Mutations in a minibinder against a RimI-like acetylase

The target is a ribosomal protein S18 acetylase RimI-like enzyme from Burkholderiaceae, possibly a single domain of it. The site combines a surface of helices and loops, bearing aromatic and charged side chains, with neighboring strands.

Target sequence: MTVEIREATYSDAETIARIHVLSWQAAYRGIMPEAFLERLFVEARLGMWQKSFQSGKLKVLLAYSDEAVVGWIAFGACRDADKDETWAEVEALYILPEFWRRGIGERLSESACSLLRSAGFSFVALWVLSENHRARGFYHRIGFDHDDSSKCITVGGTPLTEIRYRCSLMN

Starting binder, 75 residues: GATEEELFREIRLVFMEIVEDPDSVTEEEIREIMERLKKSPVFEGLSDEEIYEYAMEFINAFLFFWRDGRRAGIQ

The two are predicted to dock like this:
Amino acid sequence: MTVEIREATYSDAETIARIHVLSWQAAYRGIMPEAFLERLFVEARLGMWQKSFQSGKLKVLLAYSDEAVVGWIAFGACRDADKDETWAEVEALYILPEFWRRGIGERLSESACSLLRSAGFSFVALWVLSENHRARGFYHRIGFDHDDSSKCITVGGTPLTEIRYRCSLMN
Amino acid sequence: GATEEELFREIRLVFMEIVEDPDSVTEEEIREIMERLKKSPVFEGLSDEEIYEYAMEFINAFLFFWRDGRRAGIQ
Repeated sequence: MTVEIREATYSDAETIARIHVLSWQAAYRGIMPEAFLERLFVEARLGMWQKSFQSGKLKVLLAYSDEAVVGWIAFGACRDADKDETWAEVEALYILPEFWRRGIGERLSESACSLLRSAGFSFVALWVLSENHRARGFYHRIGFDHDDSSKCITVGGTPLTEIRYRCSLMN
Repeated sequence: GATEEELFREIRLVFMEIVEDPDSVTEEEIREIMERLKKSPVFEGLSDEEIYEYAMEFINAFLFFWRDGRRAGIQ
């Protein structure tokens, strides 16, 4: 199976949003409330992606398999208040469930880190749900470690914890 | 009676028509949404409190997914 990485543009916003919804519905089953996940819809994310592309602050890479987008990664300057301008952030990484465990996440992450390094960033951070053990294991395998930072969020009445992972781009 | 799916579909349509910027939803916009839902035949038979509970469940879920929908997900 051959995967090609391409930069997204505004015209890809609907495809990105559709994968976003489908990936949340699969990835967070058993973590987030089922009723909340069932109510997710493309239009809720489409507008946000269109706004993000218009701002120019966020870059998205698409992974293609046989001319179909199967996953994407979104990244840019870090938004966390305790980080300076040398920090970037991976804001989201989602892959359609039937394409998991095929190295696509690693390919997307490597490409994003290459672009972030070229843009002059020294470090990259990301936030992952503490209960998302698959993603945590993936990020650890590709060189991220958590930095003991956490924050509480509430999803559909259910409290959840996010933890921050970080990686050096200088090595 | 309308199903929960039909209720949430109507709330979605009204929300998307009224709210200009999900990053800054106002109390006036929420009030306008409620007035529209109270007049909708989809919500016939529901109390104002029941309509408000459904509307706020949708709005809170929408705003969470809008603002915080970015996560380092599954590879």

All structures and outcomes here are computed, and no binding has been measured. Each candidate is made from, and compared with, the best design so far, called the reference. Mutations always refer to the binder.

At the start, binder helix 1 touches target R39 and F41, while helix 3 lays F58, F62, F64, F65 and W66 against the site. The binder's tail makes backbone hydrogen bonds with target strands.

The first candidate combines A72L and I74F in the tail, and predicted binding is reduced. A72 had packed against target L126 and Y139 and formed a backbone hydrogen bond with W127, while I74 only grazed the surface. The mutant cannot be placed reliably. Leucine may be too large for a position so near a target strand, but the two mutations are not separated.

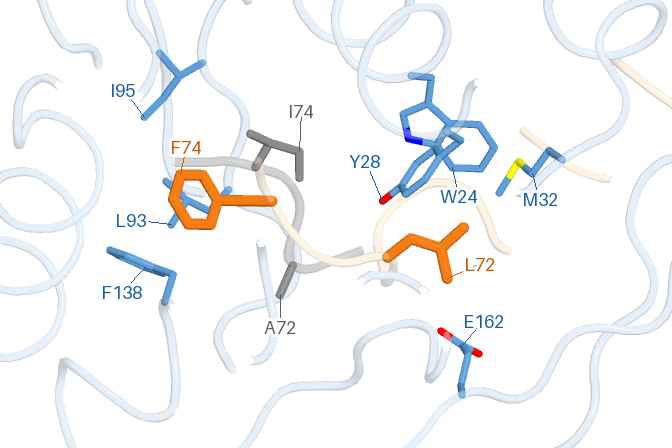
A72L and I74F near target W24, Y28, L93 and E162, with old side chains in gray, new ones in orange and target residues in blue. Throughout, dashed lines are the polar contacts of just the one model drawn; the text follows the consensus of the predictions, so the two can differ.

Pairing I74F with A61Q in helix 3 improves predicted binding. Q61 keeps the alanine's contact with target F36, and its amide adds a hydrogen bond to R39. F74 packs against target A27, W100 and R134, where isoleucine made only glancing contacts. Either gain could be responsible, and both mutations enter the reference. The result also points tentatively to A72L as the earlier problem.

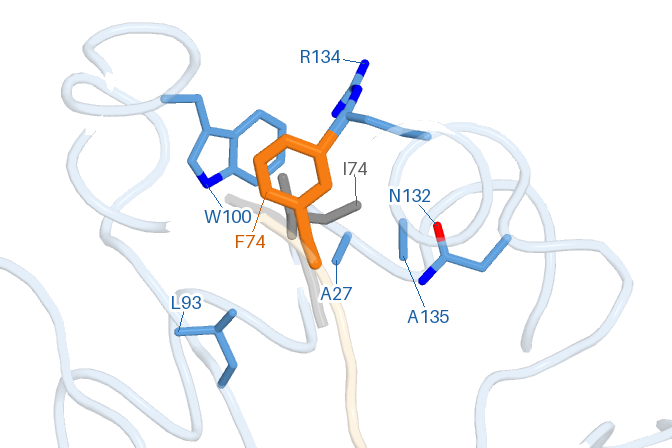
I74F beside target A27, W100 and R134.

With A72K alone, predicted binding is reduced. The lysine forms a salt bridge with target E162, but the backbone hydrogen bond to W127 disappears, as does the contact of binder F65 with target H20. The new charge pair apparently does not compensate for displacing the backbone.

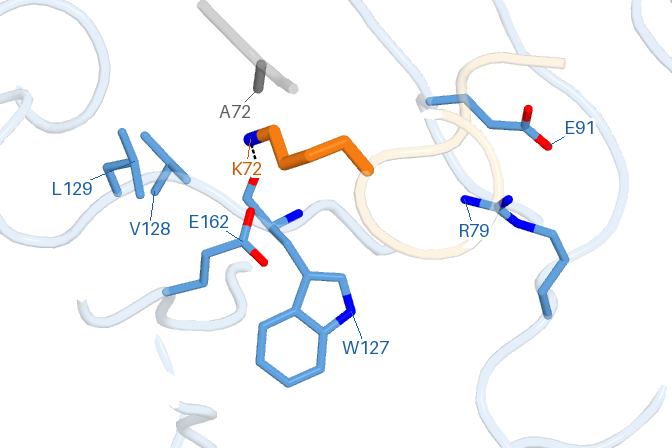
A72K near target W127 and E162, with the old binder superimposed on the new pose.

F62L with R70Q, both in helix 3, reduces predicted binding. F62 had rested on target F41 and A44, whereas the smaller leucine hardly reaches F41. Q70 still contacts target W49 and escapes the like charges of R45 and R79, but gives up the salt bridge with E91. The loss of either the ring or the charge could explain the outcome.

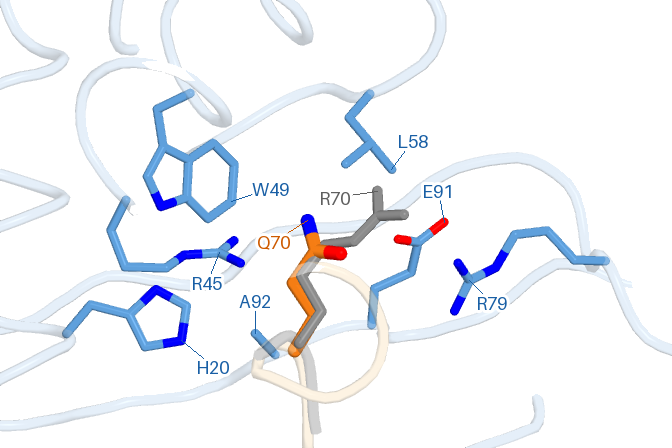
R70Q among target R45, W49, R79 and E91.

For F64S with F74S, predicted binding is reduced. F64 had packed against target W24, F36 and V155, and F74 against A27, W100 and R134. With both rings replaced by small polar groups, no dependable pose emerges, probably because too much nonpolar contact is removed.

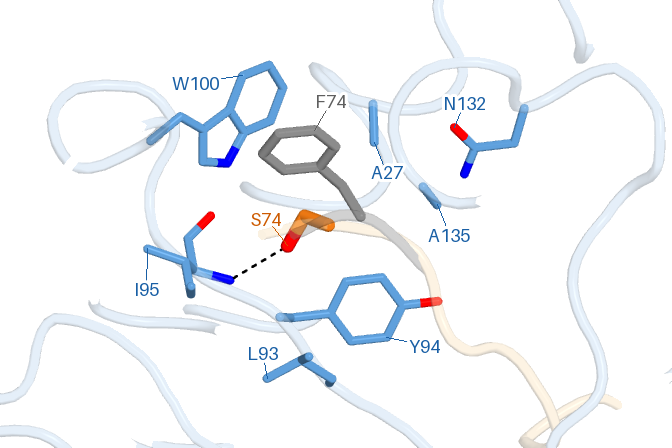
F74S near target A27, W100 and A135.

F58N and F62R together reduce predicted binding sharply. Both phenylalanines of helix 3 had contacted target F41, with F62 also covering A44. An amide and a charged group are likely poor partners for this hydrophobic patch, although the mutant's placement is too uncertain to show their contacts.

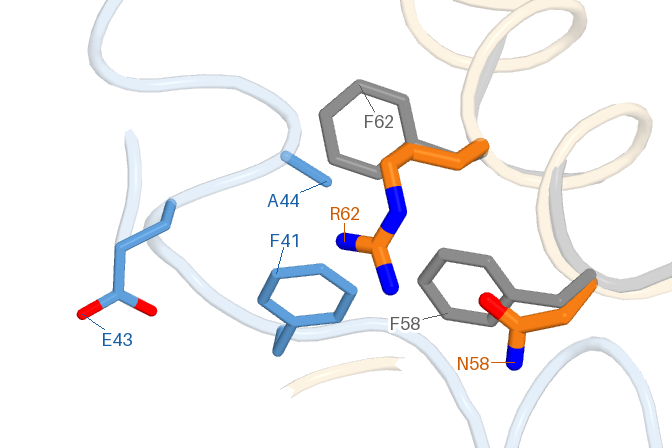
F58N and F62R near target F41, E43 and A44, with the variant superimposed on the earlier design's pose.

The tail mutations A72Q and G73V yield reduced predicted binding. Position 72 loses its backbone hydrogen bond to target W127, and neither new side chain makes more than light contact. Binder R70 also exchanges its salt bridge with target E91 for ones with D80 and E89. All three larger residues tried at 72 accompany a reduction, suggesting limited room, though only lysine is tested alone.

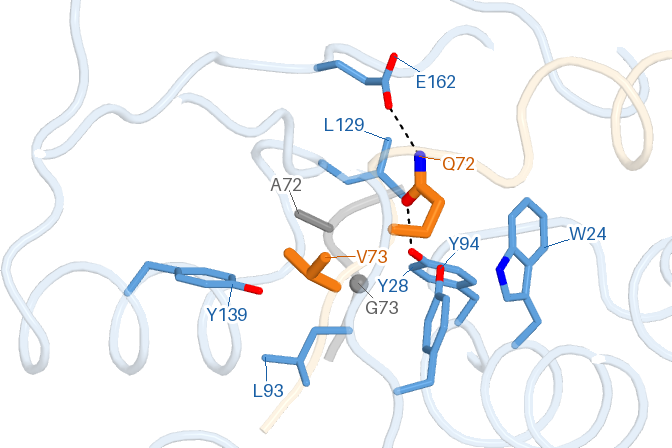
A72Q and G73V near target Y28, L93, Y94 and Y139.

Predicted binding is improved by P22D, in the loop after helix 1. Proline had no persistent target contact, whereas aspartate lies against target K51, a plausible partner for a negative charge. The pose also shifts: binder F8 moves from target R39 to F41 and E43, R12 leaves F41, and D21 loses its salt bridge with K51. The benefit may therefore come from the rearrangement as much as from the new contact. P22D is carried forward.

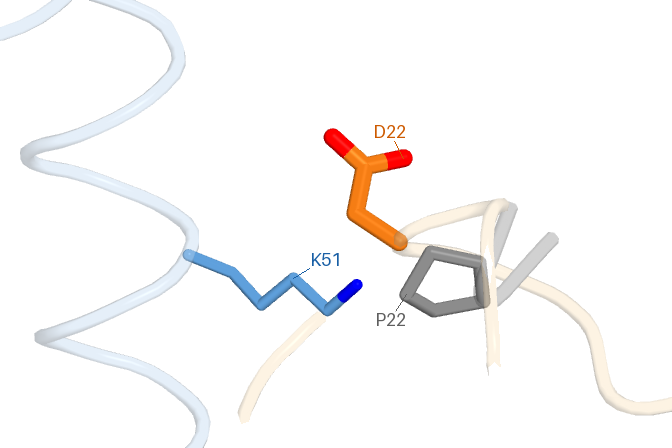
P22D beside target K51, with the old binder superimposed on the new pose.

When E5Q in helix 1 is combined with E57W in helix 3, predicted binding is reduced. Q5 removes a negative charge close to target E43. W57 still packs against target R39 and F41 but cannot keep the glutamate's salt bridge with R39, and binder E4 loses its own bridge to that arginine. Losing these charge pairs plausibly outweighs any relief of repulsion.

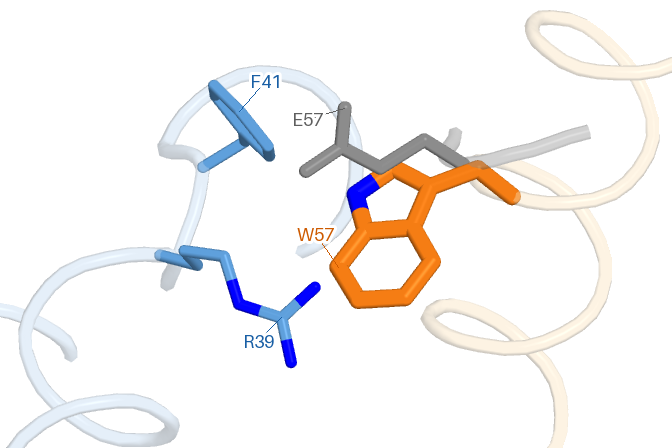
E57W against target R39 and F41.

E57D with F64R leaves predicted binding greatly reduced. The shorter aspartate retains the charge but no longer bridges to target R39, and binder E4 again loses that partner. R64 makes no lasting contact where phenylalanine had packed against target W24, F36 and V155. Both length at 57 and hydrophobicity at 64 may matter.

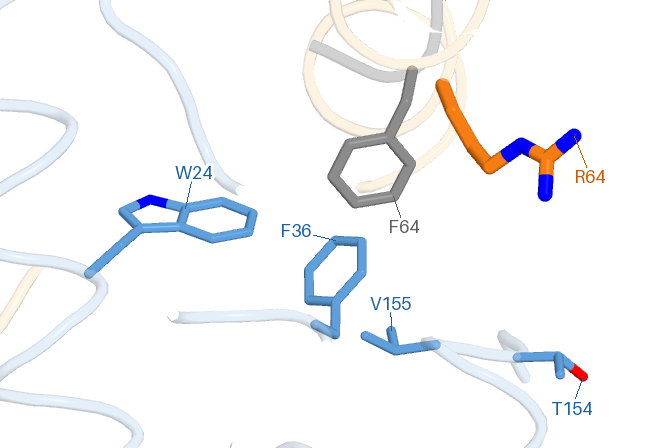
F64R near target W24, F36 and V155.

F8L in helix 1 and A55V in helix 3 give improved predicted binding. L8 packs against target F41 and E43 just as phenylalanine did, and position 55 has no steady target contact before or after. Binder F58 even loses its contact with target F41, so the contacts do not explain the gain. Both mutations join the reference.

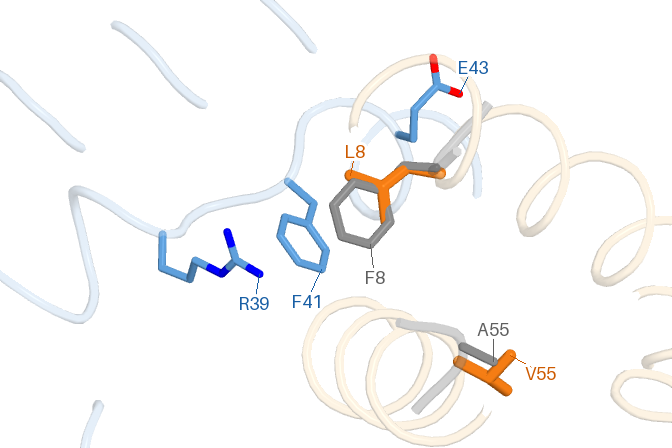
F8L and A55V, shown with target R39, F41 and E43.

With E5S and F62Y, predicted binding is essentially unchanged, and the reference is retained. Serine gives up a salt bridge with target R18 but also removes the like charge near E43, effects that may cancel. Position 62 by now faces target G47, M48 and K51, and tyrosine preserves all three contacts, suggesting that the ring tolerates a hydroxyl.

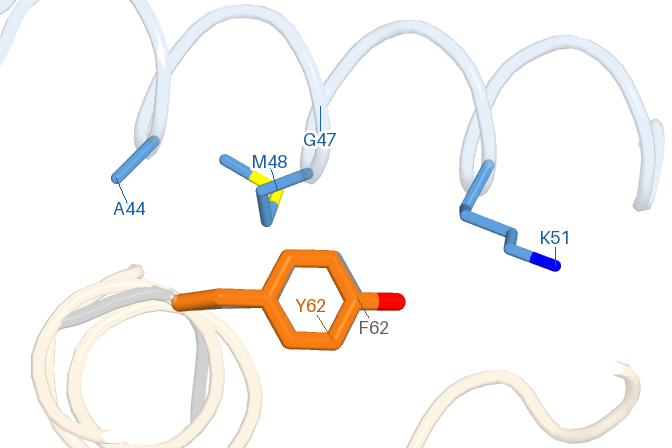
F62Y against target G47, M48 and K51.

Combining F58N with Q61G strongly reduces predicted binding, and the pose becomes unreliable. In the reference, F58 packs against target E43 and A44, while Q61 contacts L40 and F41 and hydrogen bonds to the backbone of R39 and F41. Glycine can supply none of these side-chain interactions and may also weaken the helix. F58N appears in two large reductions, but is never tested alone.

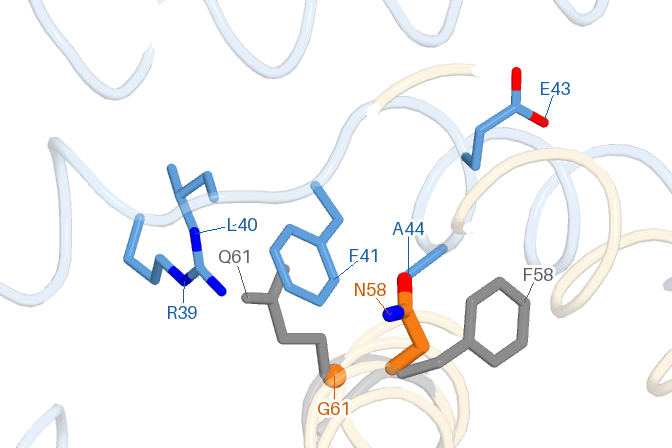
F58N and Q61G near target R39, F41, E43 and A44, with the variant superimposed on the earlier design's pose.

The loop mutation E20Q leaves predicted binding about the same and is not adopted. Glutamate and glutamine both merely brush target K51, so the charge at this peripheral position seems to contribute little.

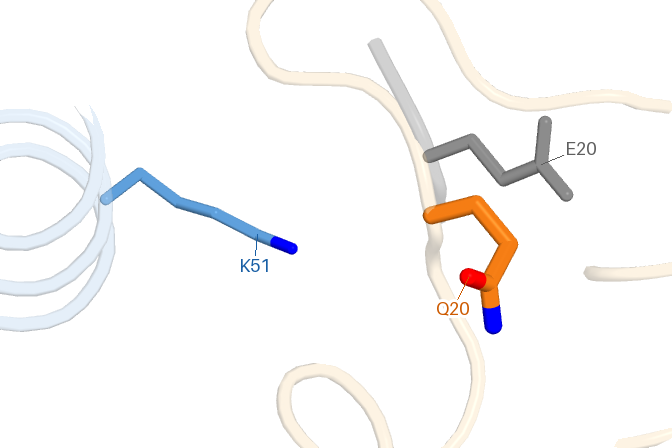
E20Q near target K51.

Predicted binding is reduced for E5D with Y54R. D5 loses the salt bridge with target R18 while remaining acidic near E43. In helix 3, a light tyrosine contact with target R39 becomes a light arginine contact with F41, and both the E4 salt bridge and the E57 packing with target R39 disappear. Since the R18 bridge was lost without evident cost in the candidate carrying E5S, disturbance around R39 is a plausible cause.

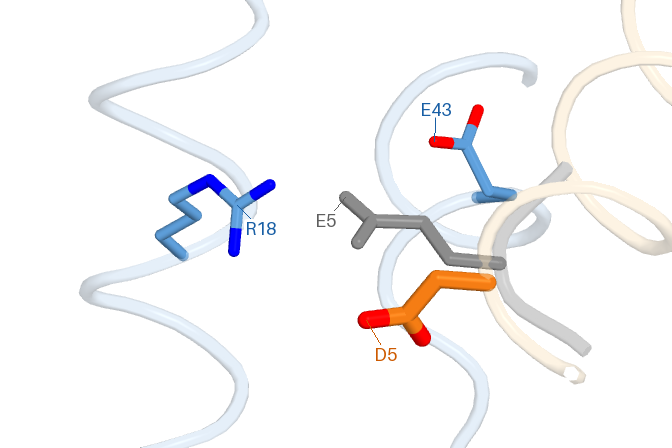
E5D near target R18 and E43.

Q61A with F74I restores two starting residues, and predicted binding is reduced by a wide margin. Alanine cannot make the glutamine's hydrogen bonds to the backbone of target R39 and F41, and isoleucine replaces a ring that now packs against target Y28, Y94 and A135. No reliable pose remains. This supports the value of Q61 and F74 as a pair without apportioning it between them.

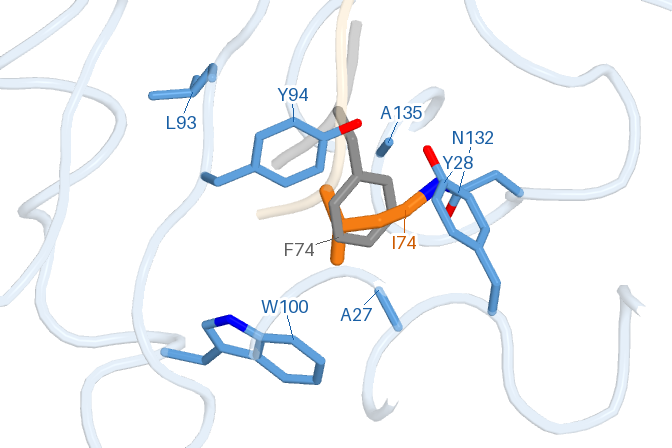
F74I near target Y28, Y94 and A135.

The best design overall carries F8L, P22D, A55V, A61Q and I74F. Its predicted binding is greatly improved over the start, and its interface is modelled with confidence.

Final sequence: GATEEELLREIRLVFMEIVEDDDSVTEEEIREIMERLKKSPVFEGLSDEEIYEYVMEFINQFLFFWRDGRRAGFQ

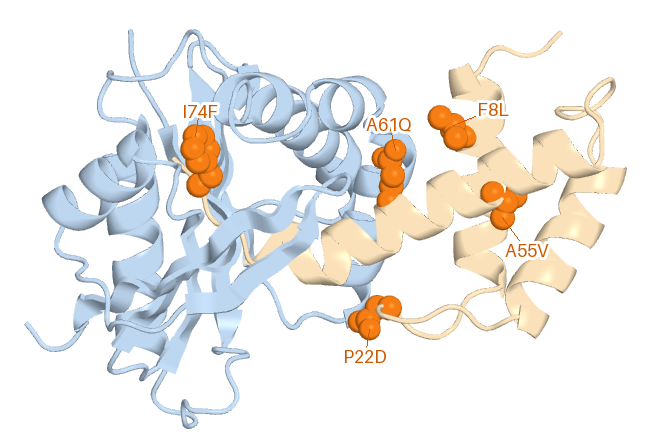
The whole final complex, with the target in pale blue, the binder in pale orange and side chains that differ from the start as orange spheres.

The predictions favor a binder whose helix 3 presents large hydrophobic side chains: F58 on target E43 and A44, phenylalanine or tyrosine at 62 on G47, M48 and K51, and F64 on W24, F36 and V155. Binder F65 and W66 extend this face but were not varied. A ring at 74 is favored against target Y28, Y94 and A135, together with glutamine at 61 to hydrogen bond with the backbone of target R39 and F41. Much of this evidence comes from paired mutations.

Around this core, the predictions favor binder glutamates at 4 and 57 for target R39, arginine at 70 for target E91, and aspartate at 22 beside target K51. Leucine at 8 suits target F41 and E43, retained alongside valine at 55, while binder positions 5 and 20 appear more permissive. They disfavor small polar or charged replacements for the interface rings, changes that break the salt bridges to target R39, and larger side chains in place of binder A72 and G73, where the tail's backbone meets target W127.